A nanobody against a GCN5-like N-acetyltransferase

The nanobody covered a patch of strands, a neighbouring helix face and nearby loops on a GCN5-like N-acetyltransferase from Enterobacterales. No design was made or assayed; all structures and outcomes were computed.

Target sequence: MLGGAGLRYARQPGEFSALGYWVRSEAQQQGVARRAVTQLVNLAFAQPHITVLEILAAEENHASRAVALRSGFSFVDYRYGLIVLESGPVNTAIYHLRRP

Starting nanobody: QVQLQESGGGLVQAGGSLRLSCAASGSTSNIFDTGWYRQAPGKLRELVAAILALGVLIYADSVKGRFTISRDNAKNTVYLQMNSLKAEDTAVYYCNAGTWRGYTEYAYWGQGTQVTVSS

Modelled complex:
Amino acid sequence: MLGGAGLRYARQPGEFSALGYWVRSEAQQQGVARRAVTQLVNLAFAQPHITVLEILAAEENHASRAVALRSGFSFVDYRYGLIVLESGPVNTAIYHLRRP
Amino acid sequence: QVQLQESGGGLVQAGGSLRLSCAASGSTSNIFDTGWYRQAPGKLRELVAAILALGVLIYADSVKGRFTISRDNAKNTVYLQMNSLKAEDTAVYYCNAGTWRGYTEYAYWGQGTQVTVSS
Repeated sequence: MLGGAGLRYARQPGEFSALGYWVRSEAQQQGVARRAVTQLVNLAFAQPHITVLEILAAEENHASRAVALRSGFSFVDYRYGLIVLESGPVNTAIYHLRRP
Repeated sequence: QVQLQESGGGLVQAGGSLRLSCAASGSTSNIFDTGWYRQAPGKLRELVAAILALGVLIYADSVKGRFTISRDNAKNTVYLQMNSLKAEDTAVYYCNAGTWRGYTEYAYWGQGTQVTVSS
């Protein structure tokens, strides 16, 4: 079962634009995922109106959740159904990074 | 709502080249990334290359310098140019796309195309 993670940002409450990459790699590719997240964060925060970045990861996608934490994101909450896999909606971990 | 069709796989000698295509149809305006993954017998599916939001390109370390991912927006098609192919590149190659709809993320996969590299 392949889980995913996506990075997105909010300009205003309730407004999110897609900014992400599905982390569907085996453990040895977590470095690739971290480098991708670093690049996306740097590019996103180069835009002064973006203040919060969000990563969504399926609850069971431990590799993607580890990448979020090691990239400096903080766990916020779970929400069911924010990610829909081929197997159906899944419990979804939410991570945020605020502009320093 | 998105359909992905891979093409371009086949048998090739080591050192040769192939170009894979992934044509997207349906509600393609919501795609935020597209990528190539591969799975060899007895191994887990692994990332090969992807085009992320904001134009960020990523490659697995094992293919850097040999593979190039690119996009033709007019054709809704993403390509993987594979040069200097090695036996270890033998795998089924899958196209994948991520989409957003409101707060919900959806993932779509193609059916895969076989690449076999003979020595």

Numbering runs sequentially along each chain, without an antibody scheme. At the start, CDR1 lay against target A18, G20 and W22, CDR2 against L19 and the helix from A36 to L43, and CDR3 against R8, F16, L82 and V84. Each mutant was built on the running best and compared with it.

Taken together, D33N in CDR1, L52A in CDR2, and T104L and E105W in CDR3 appeared to disfavor binding strongly. Binder D33 and E105 had hydrogen-bonded to target W22, and L52 had touched target L40. No reliable pose emerged, so no single replacement could be blamed.

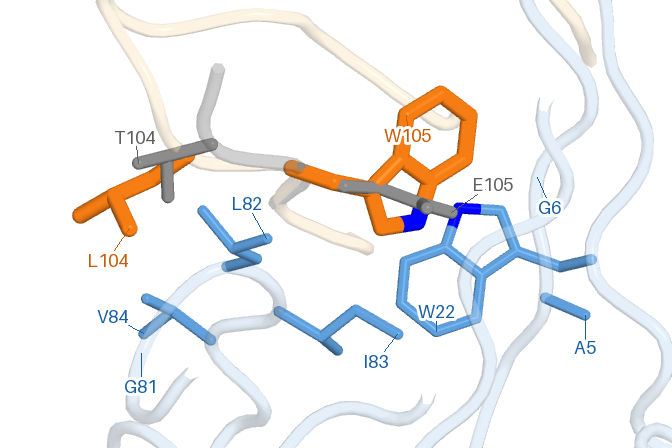
E105W and T104L overlaid on the earlier pose near target W22, L82 and V84, with old side chains gray, new ones orange and target residues blue. The close-ups each come from a single predicted structure, whose polar contacts are dashed; a bond that most other predictions lack is treated as absent in the text.

The model said F32A, Y103E and T104L greatly weakened the interface. Binder E103 gained a salt bridge to target R79, and L104 met target L82. However, the tyrosine's contacts with target R8, G14 and F16 vanished, as did most of binder F32's packing on target A18 and G20, plausibly outweighing those gains.

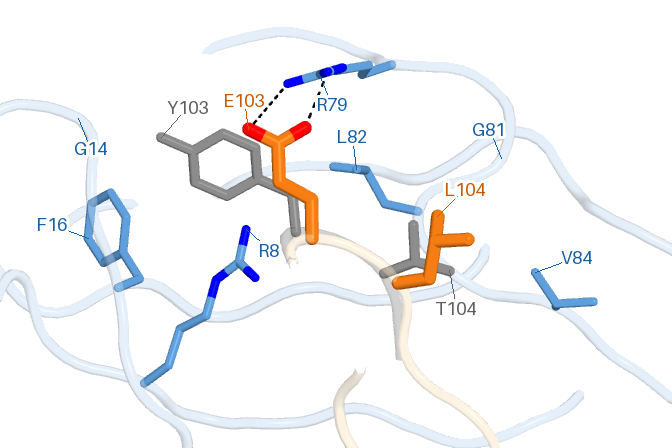
Y103E and T104L with target R8, F16, R79 and L82.

In silico, the affinity of the F32L, Y59H, Y103P and Y106K mutant fell far below the running best. Its placement was uncertain. It gave up aromatic side chains that had rested on target A18, F16 and V84, and proline cannot donate a backbone hydrogen bond, but the cause stayed unresolved.

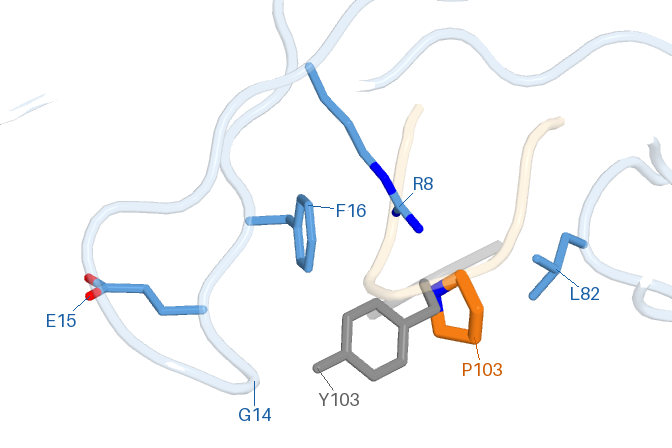
Y103P overlaid on the earlier pose near target R8, G14 and F16.

The A50R, N96F and Y103E mutant, modelled with the target, seemed a much weaker binder. Binder A50 had made no lasting contact, while N96 had hydrogen-bonded to target R24, which a phenylalanine side chain cannot do. Without a dependable pose, the effects could not be separated.

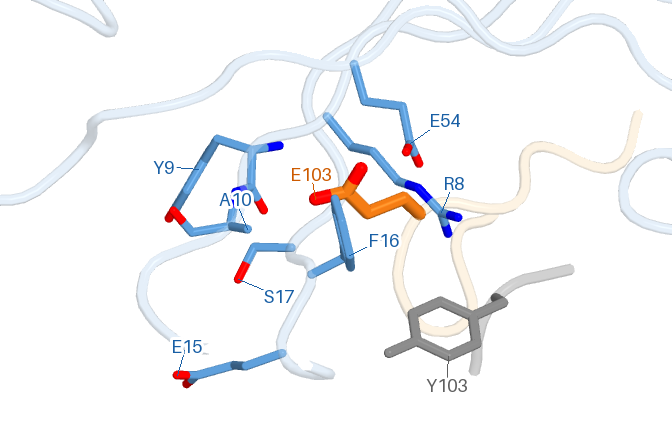
Y103E overlaid on the earlier pose near target R8 and F16.

When it came to E105M, predicted binding got better. This CDR3 position kept its backbone hydrogen bonds with target L82 and V84, while its side chain left target W22 to lie against A5, G6 and I83. A flexible, uncharged chain probably suited that nonpolar patch better than a carboxylate. E105M was carried forward.

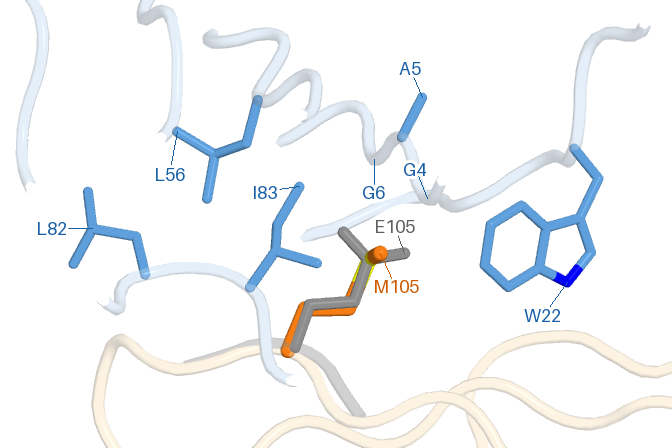
E105M with target A5, G6, W22 and I83.

Here is what D33S, L54Y and T104I did: they sharply lowered predicted affinity. In the running best, binder D33 bonded to the backbone of target Y21, L54 touched target L19 and L43, and T104 touched target V84. The mutant had no trustworthy pose to explain the loss.

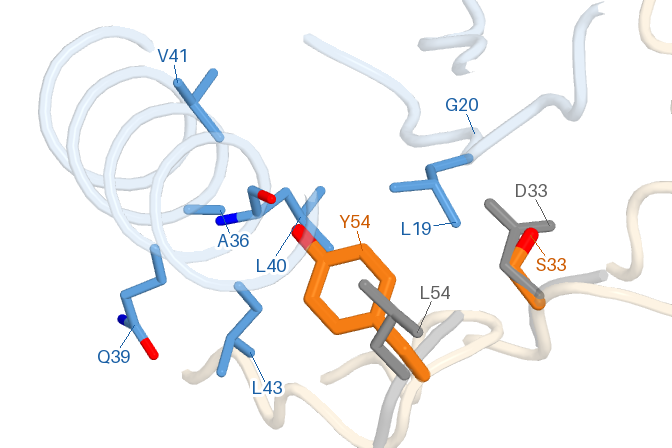
L54Y and D33S overlaid on the earlier pose near target L19, G20 and L43.

As a set, D33S, L52I and Y103N appeared to disfavor binding heavily. They altered the binder's contacts with target Y21 and the residue whose backbone bonded to target R8. Again the model could not place the nanobody with confidence.

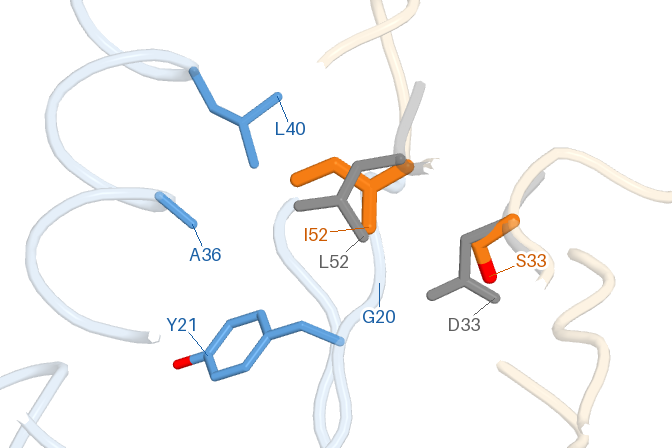
L52I and D33S overlaid on the earlier pose near target G20, Y21 and L40.

According to the model, D33S, A53G and Y103R strengthened the interface. Binder S33 kept the bond to target Y21's backbone and also packed against that residue. G53 formed a backbone-to-backbone hydrogen bond with target L19, perhaps because losing the methyl group allowed a closer approach. R103 kept the backbone bond to target R8 and touched L82, despite lying near the positive R79. All three were carried forward, with the credit undivided.

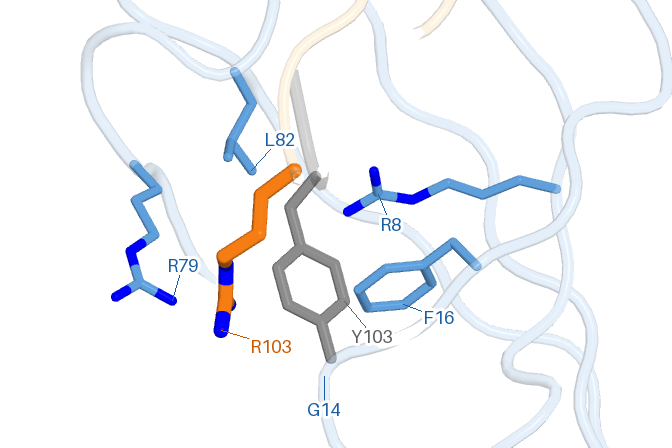
Y103R with target R8, R79 and L82.

Computed affinity for the L54M, Y59W, W100P and R103Q mutant declined steeply. Binder L54 had nestled against target L19, L43 and A44, and W100 against target A18, whereas Y59 had only grazed the target. No credible pose showed which change mattered.

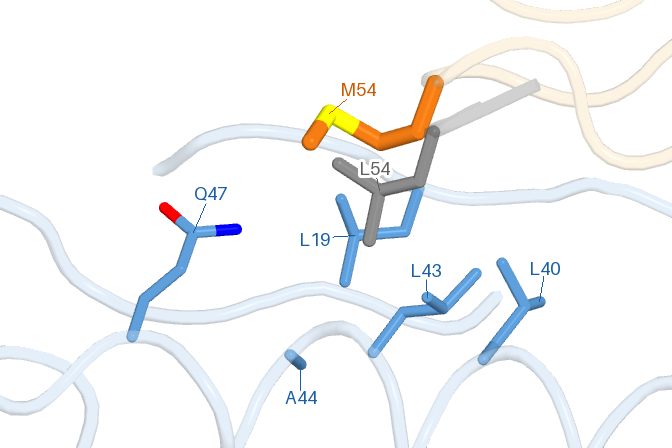
L54M overlaid on the earlier pose near target L19, L43 and A44.

The L54Y mutant, modelled in the complex, seemed a far weaker binder. The tyrosine hydrogen-bonded to target Q47 but gave up the leucine's packing on target L19, L43 and A44, and framework Y37 lost its hold on target V23. The polar contact apparently did not repay the lost nonpolar ones.

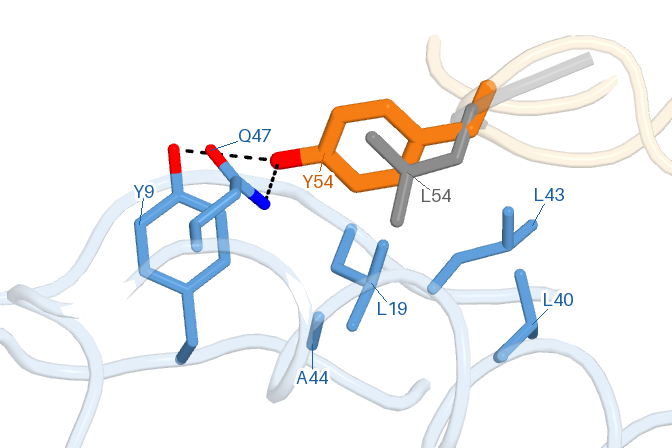
L54Y with target L19, L43, A44 and Q47.

With A107D, predicted binding stayed about where it was. The CDR3 backbone still paired with target V84, while the side chain moved from target Y21 to W22 and L85. Binder N96 gained a bond to target W22 and F32 lost packing, so gains and losses may have cancelled. The running best was unchanged.

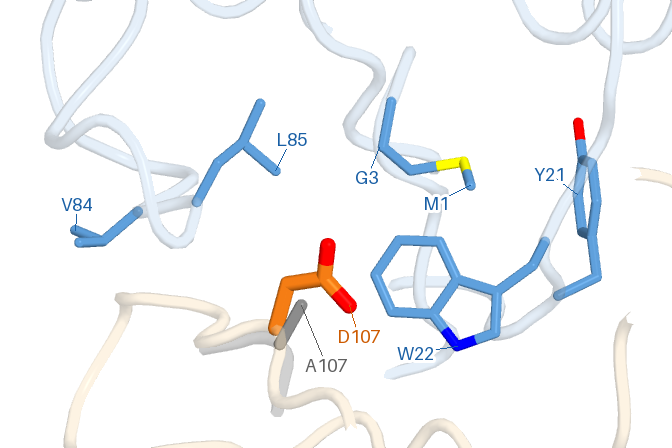
A107D with target Y21, W22, V84 and L85.

The effect of N96L, M105Y and Y106T was a large drop in predicted affinity. The nanobody took a different pose, with Y105 against target N42 instead of G6. Its backbone bonds to target L82 and V84 were gone, and T106 lacked the old tyrosine's contact with V84.

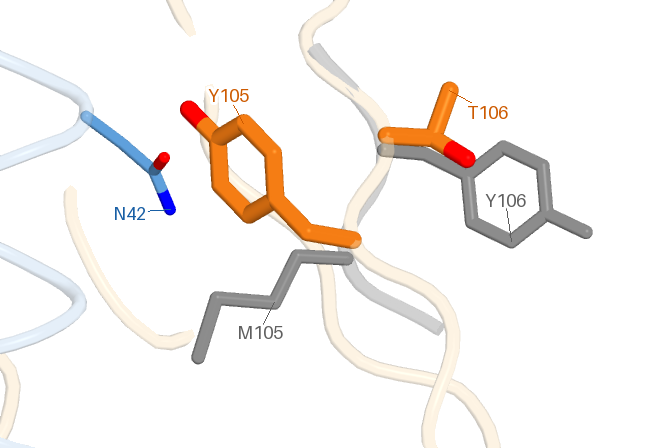
M105Y and Y106T near target N42, with the old binder overlaid on the new pose.

Taken together, L52I, G53A and I58V, all in CDR2, appeared to disfavor binding strongly. The pose shifted, binder residue 52 moved from target G20 to L40, and the shorter V58 only brushed target V32 and A36. Restoring alanine at 53 came with loss of the backbone bond to target L19, consistent with a tight fit there.

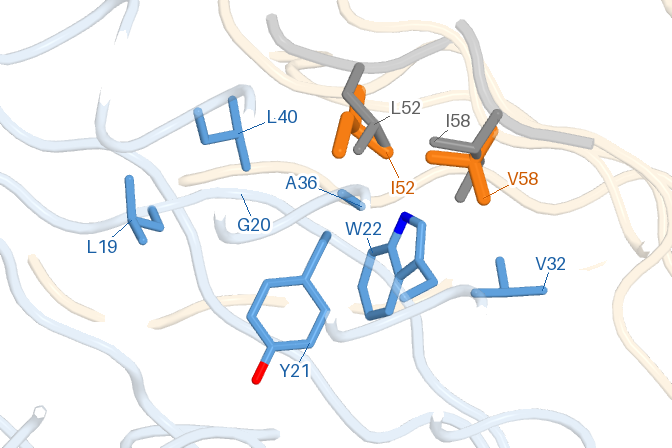
L52I and I58V with target G20, V32, A36 and L40.

The model said L54Y, I58T, W100F and A107D strengthened the interface. This time binder Y54 bonded to target Q47 while retaining the packing on L19, L43 and A44. F100 touched target R8 as well as A18, and D107 hydrogen-bonded to target Y21, although T58 made little contact with the helix. Since L54Y alone had fared badly and A107D alone was neutral, the gain evidently depended on context; the smaller residues at 58 and 100 may have let the tyrosine settle. All four were carried forward.

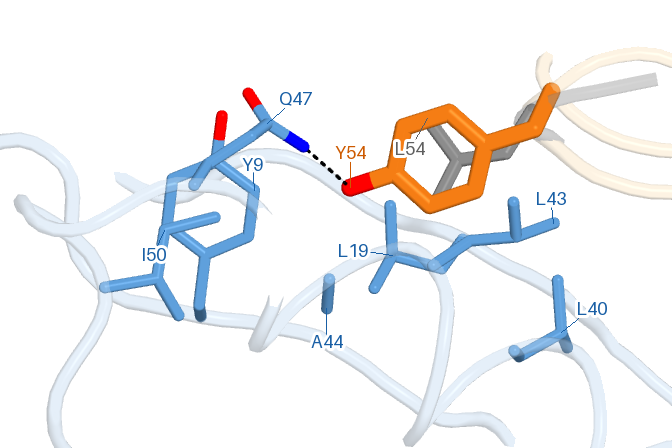
L54Y with target L19, L43, A44 and Q47.

In silico, the affinity of the Y54S, V56Q, G102N and D107Y mutant dropped far below the running best. In a different pose, binder S54 and Q56 no longer lay on the target helix, and N102 found no partner. Y107 bonded to target V84's backbone but not to Y21. Polar replacements in CDR2 plausibly removed a hydrophobic anchor.

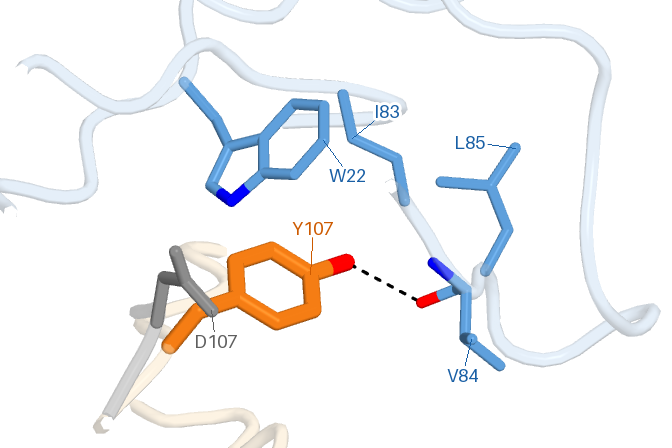
D107Y near target W22, V84 and L85, with the old binder overlaid on the new pose.

The modelled S33G, Y54R, G98K and F100G mutant seemed a much weaker binder. It also docked differently, with binder residues 33, 54 and 100 all losing steady contact. K98 reached target V84, apparently poor compensation for the lost packing on target A18 through Y21 and on the helix.

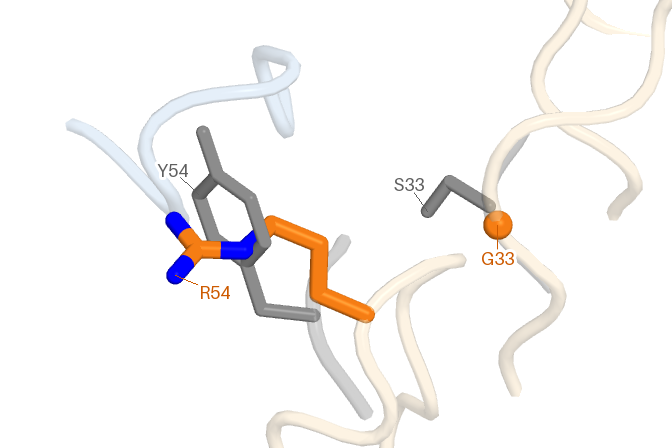
Y54R and S33G, with the old binder overlaid on the new pose and no target residue close enough to draw.

As for S33R, predicted binding got worse. Arginine still touched target Y21 but lost the serine's backbone bond to it and the contact with target G20. Binder L52 also came off target G20, suggesting too little room for a long side chain.

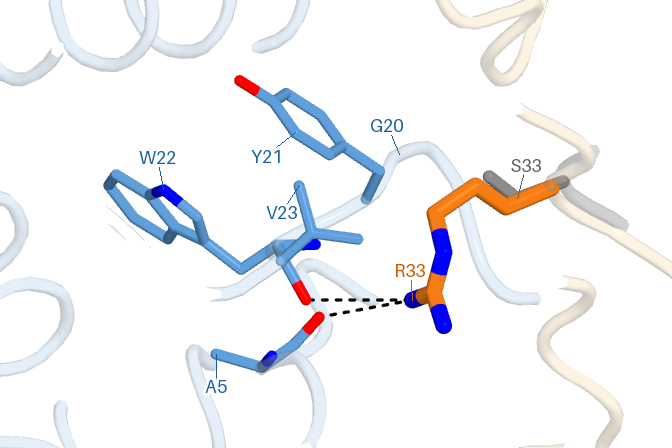
S33R with target G20, Y21 and W22.

Here is what R103F did: it greatly lowered predicted affinity. Phenylalanine removed the like-charge pairing with target R79 and packed on target R8, but the backbone bond to R8 and the contact with F16 disappeared. The pose shifted, and binder F32 and S33 let go of target Y21. The contacts did not explain why phenylalanine failed to keep a bond that tyrosine had held.

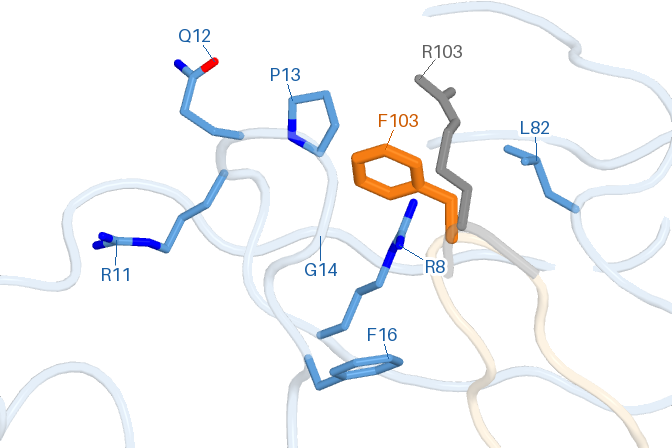
R103F with target R8, F16 and L82.

The best design overall carried D33S, A53G, L54Y, I58T, W100F, Y103R, E105M and A107D. It had a confidently modelled interface and was predicted to bind far better than the start.

Final nanobody: QVQLQESGGGLVQAGGSLRLSCAASGSTSNIFSTGWYRQAPGKLRELVAAILGYGVLTYADSVKGRFTISRDNAKNTVYLQMNSLKAEDTAVYYCNAGTFRGRTMYDYWGQGTQVTVSS

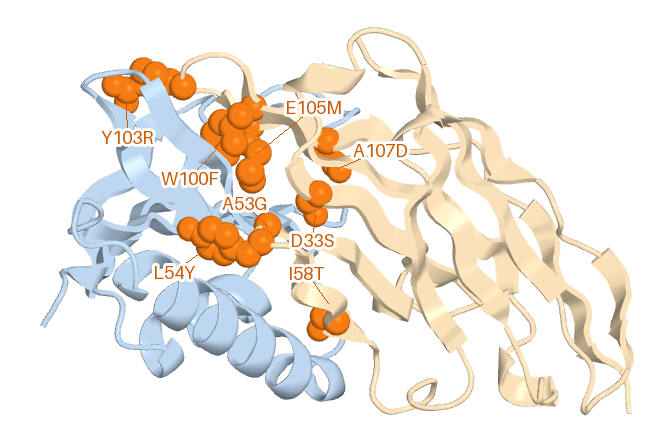
The whole final complex, with the target pale blue, the binder pale orange and side chains that differ from the start as orange spheres.

The predictions favored a binder that hydrogen-bonded to the target's exposed backbone and covered the nonpolar surface beside it. In CDR3, that meant methionine at 105 against target G6 and I83, backbone pairing from 105 and 107 with target L82 and V84, and an aromatic residue at 100 over target A18. Arginine at 103 held target R8 through its backbone. Along target A18 to Y21, the favored binder residues were phenylalanine at 32, a small hydrogen-bonding serine at 33 and glycine at 53. The helix face suited nonpolar packing from binder L52, V56 and residue 54, where tyrosine was favored only with accompanying replacements.

The predictions argued against arginine at 33, phenylalanine at 103, and trading established packing for a lone polar contact. Mutants with bulky aromatics at 105, or serine or arginine at 54, also fared badly, though those replacements were never tried alone.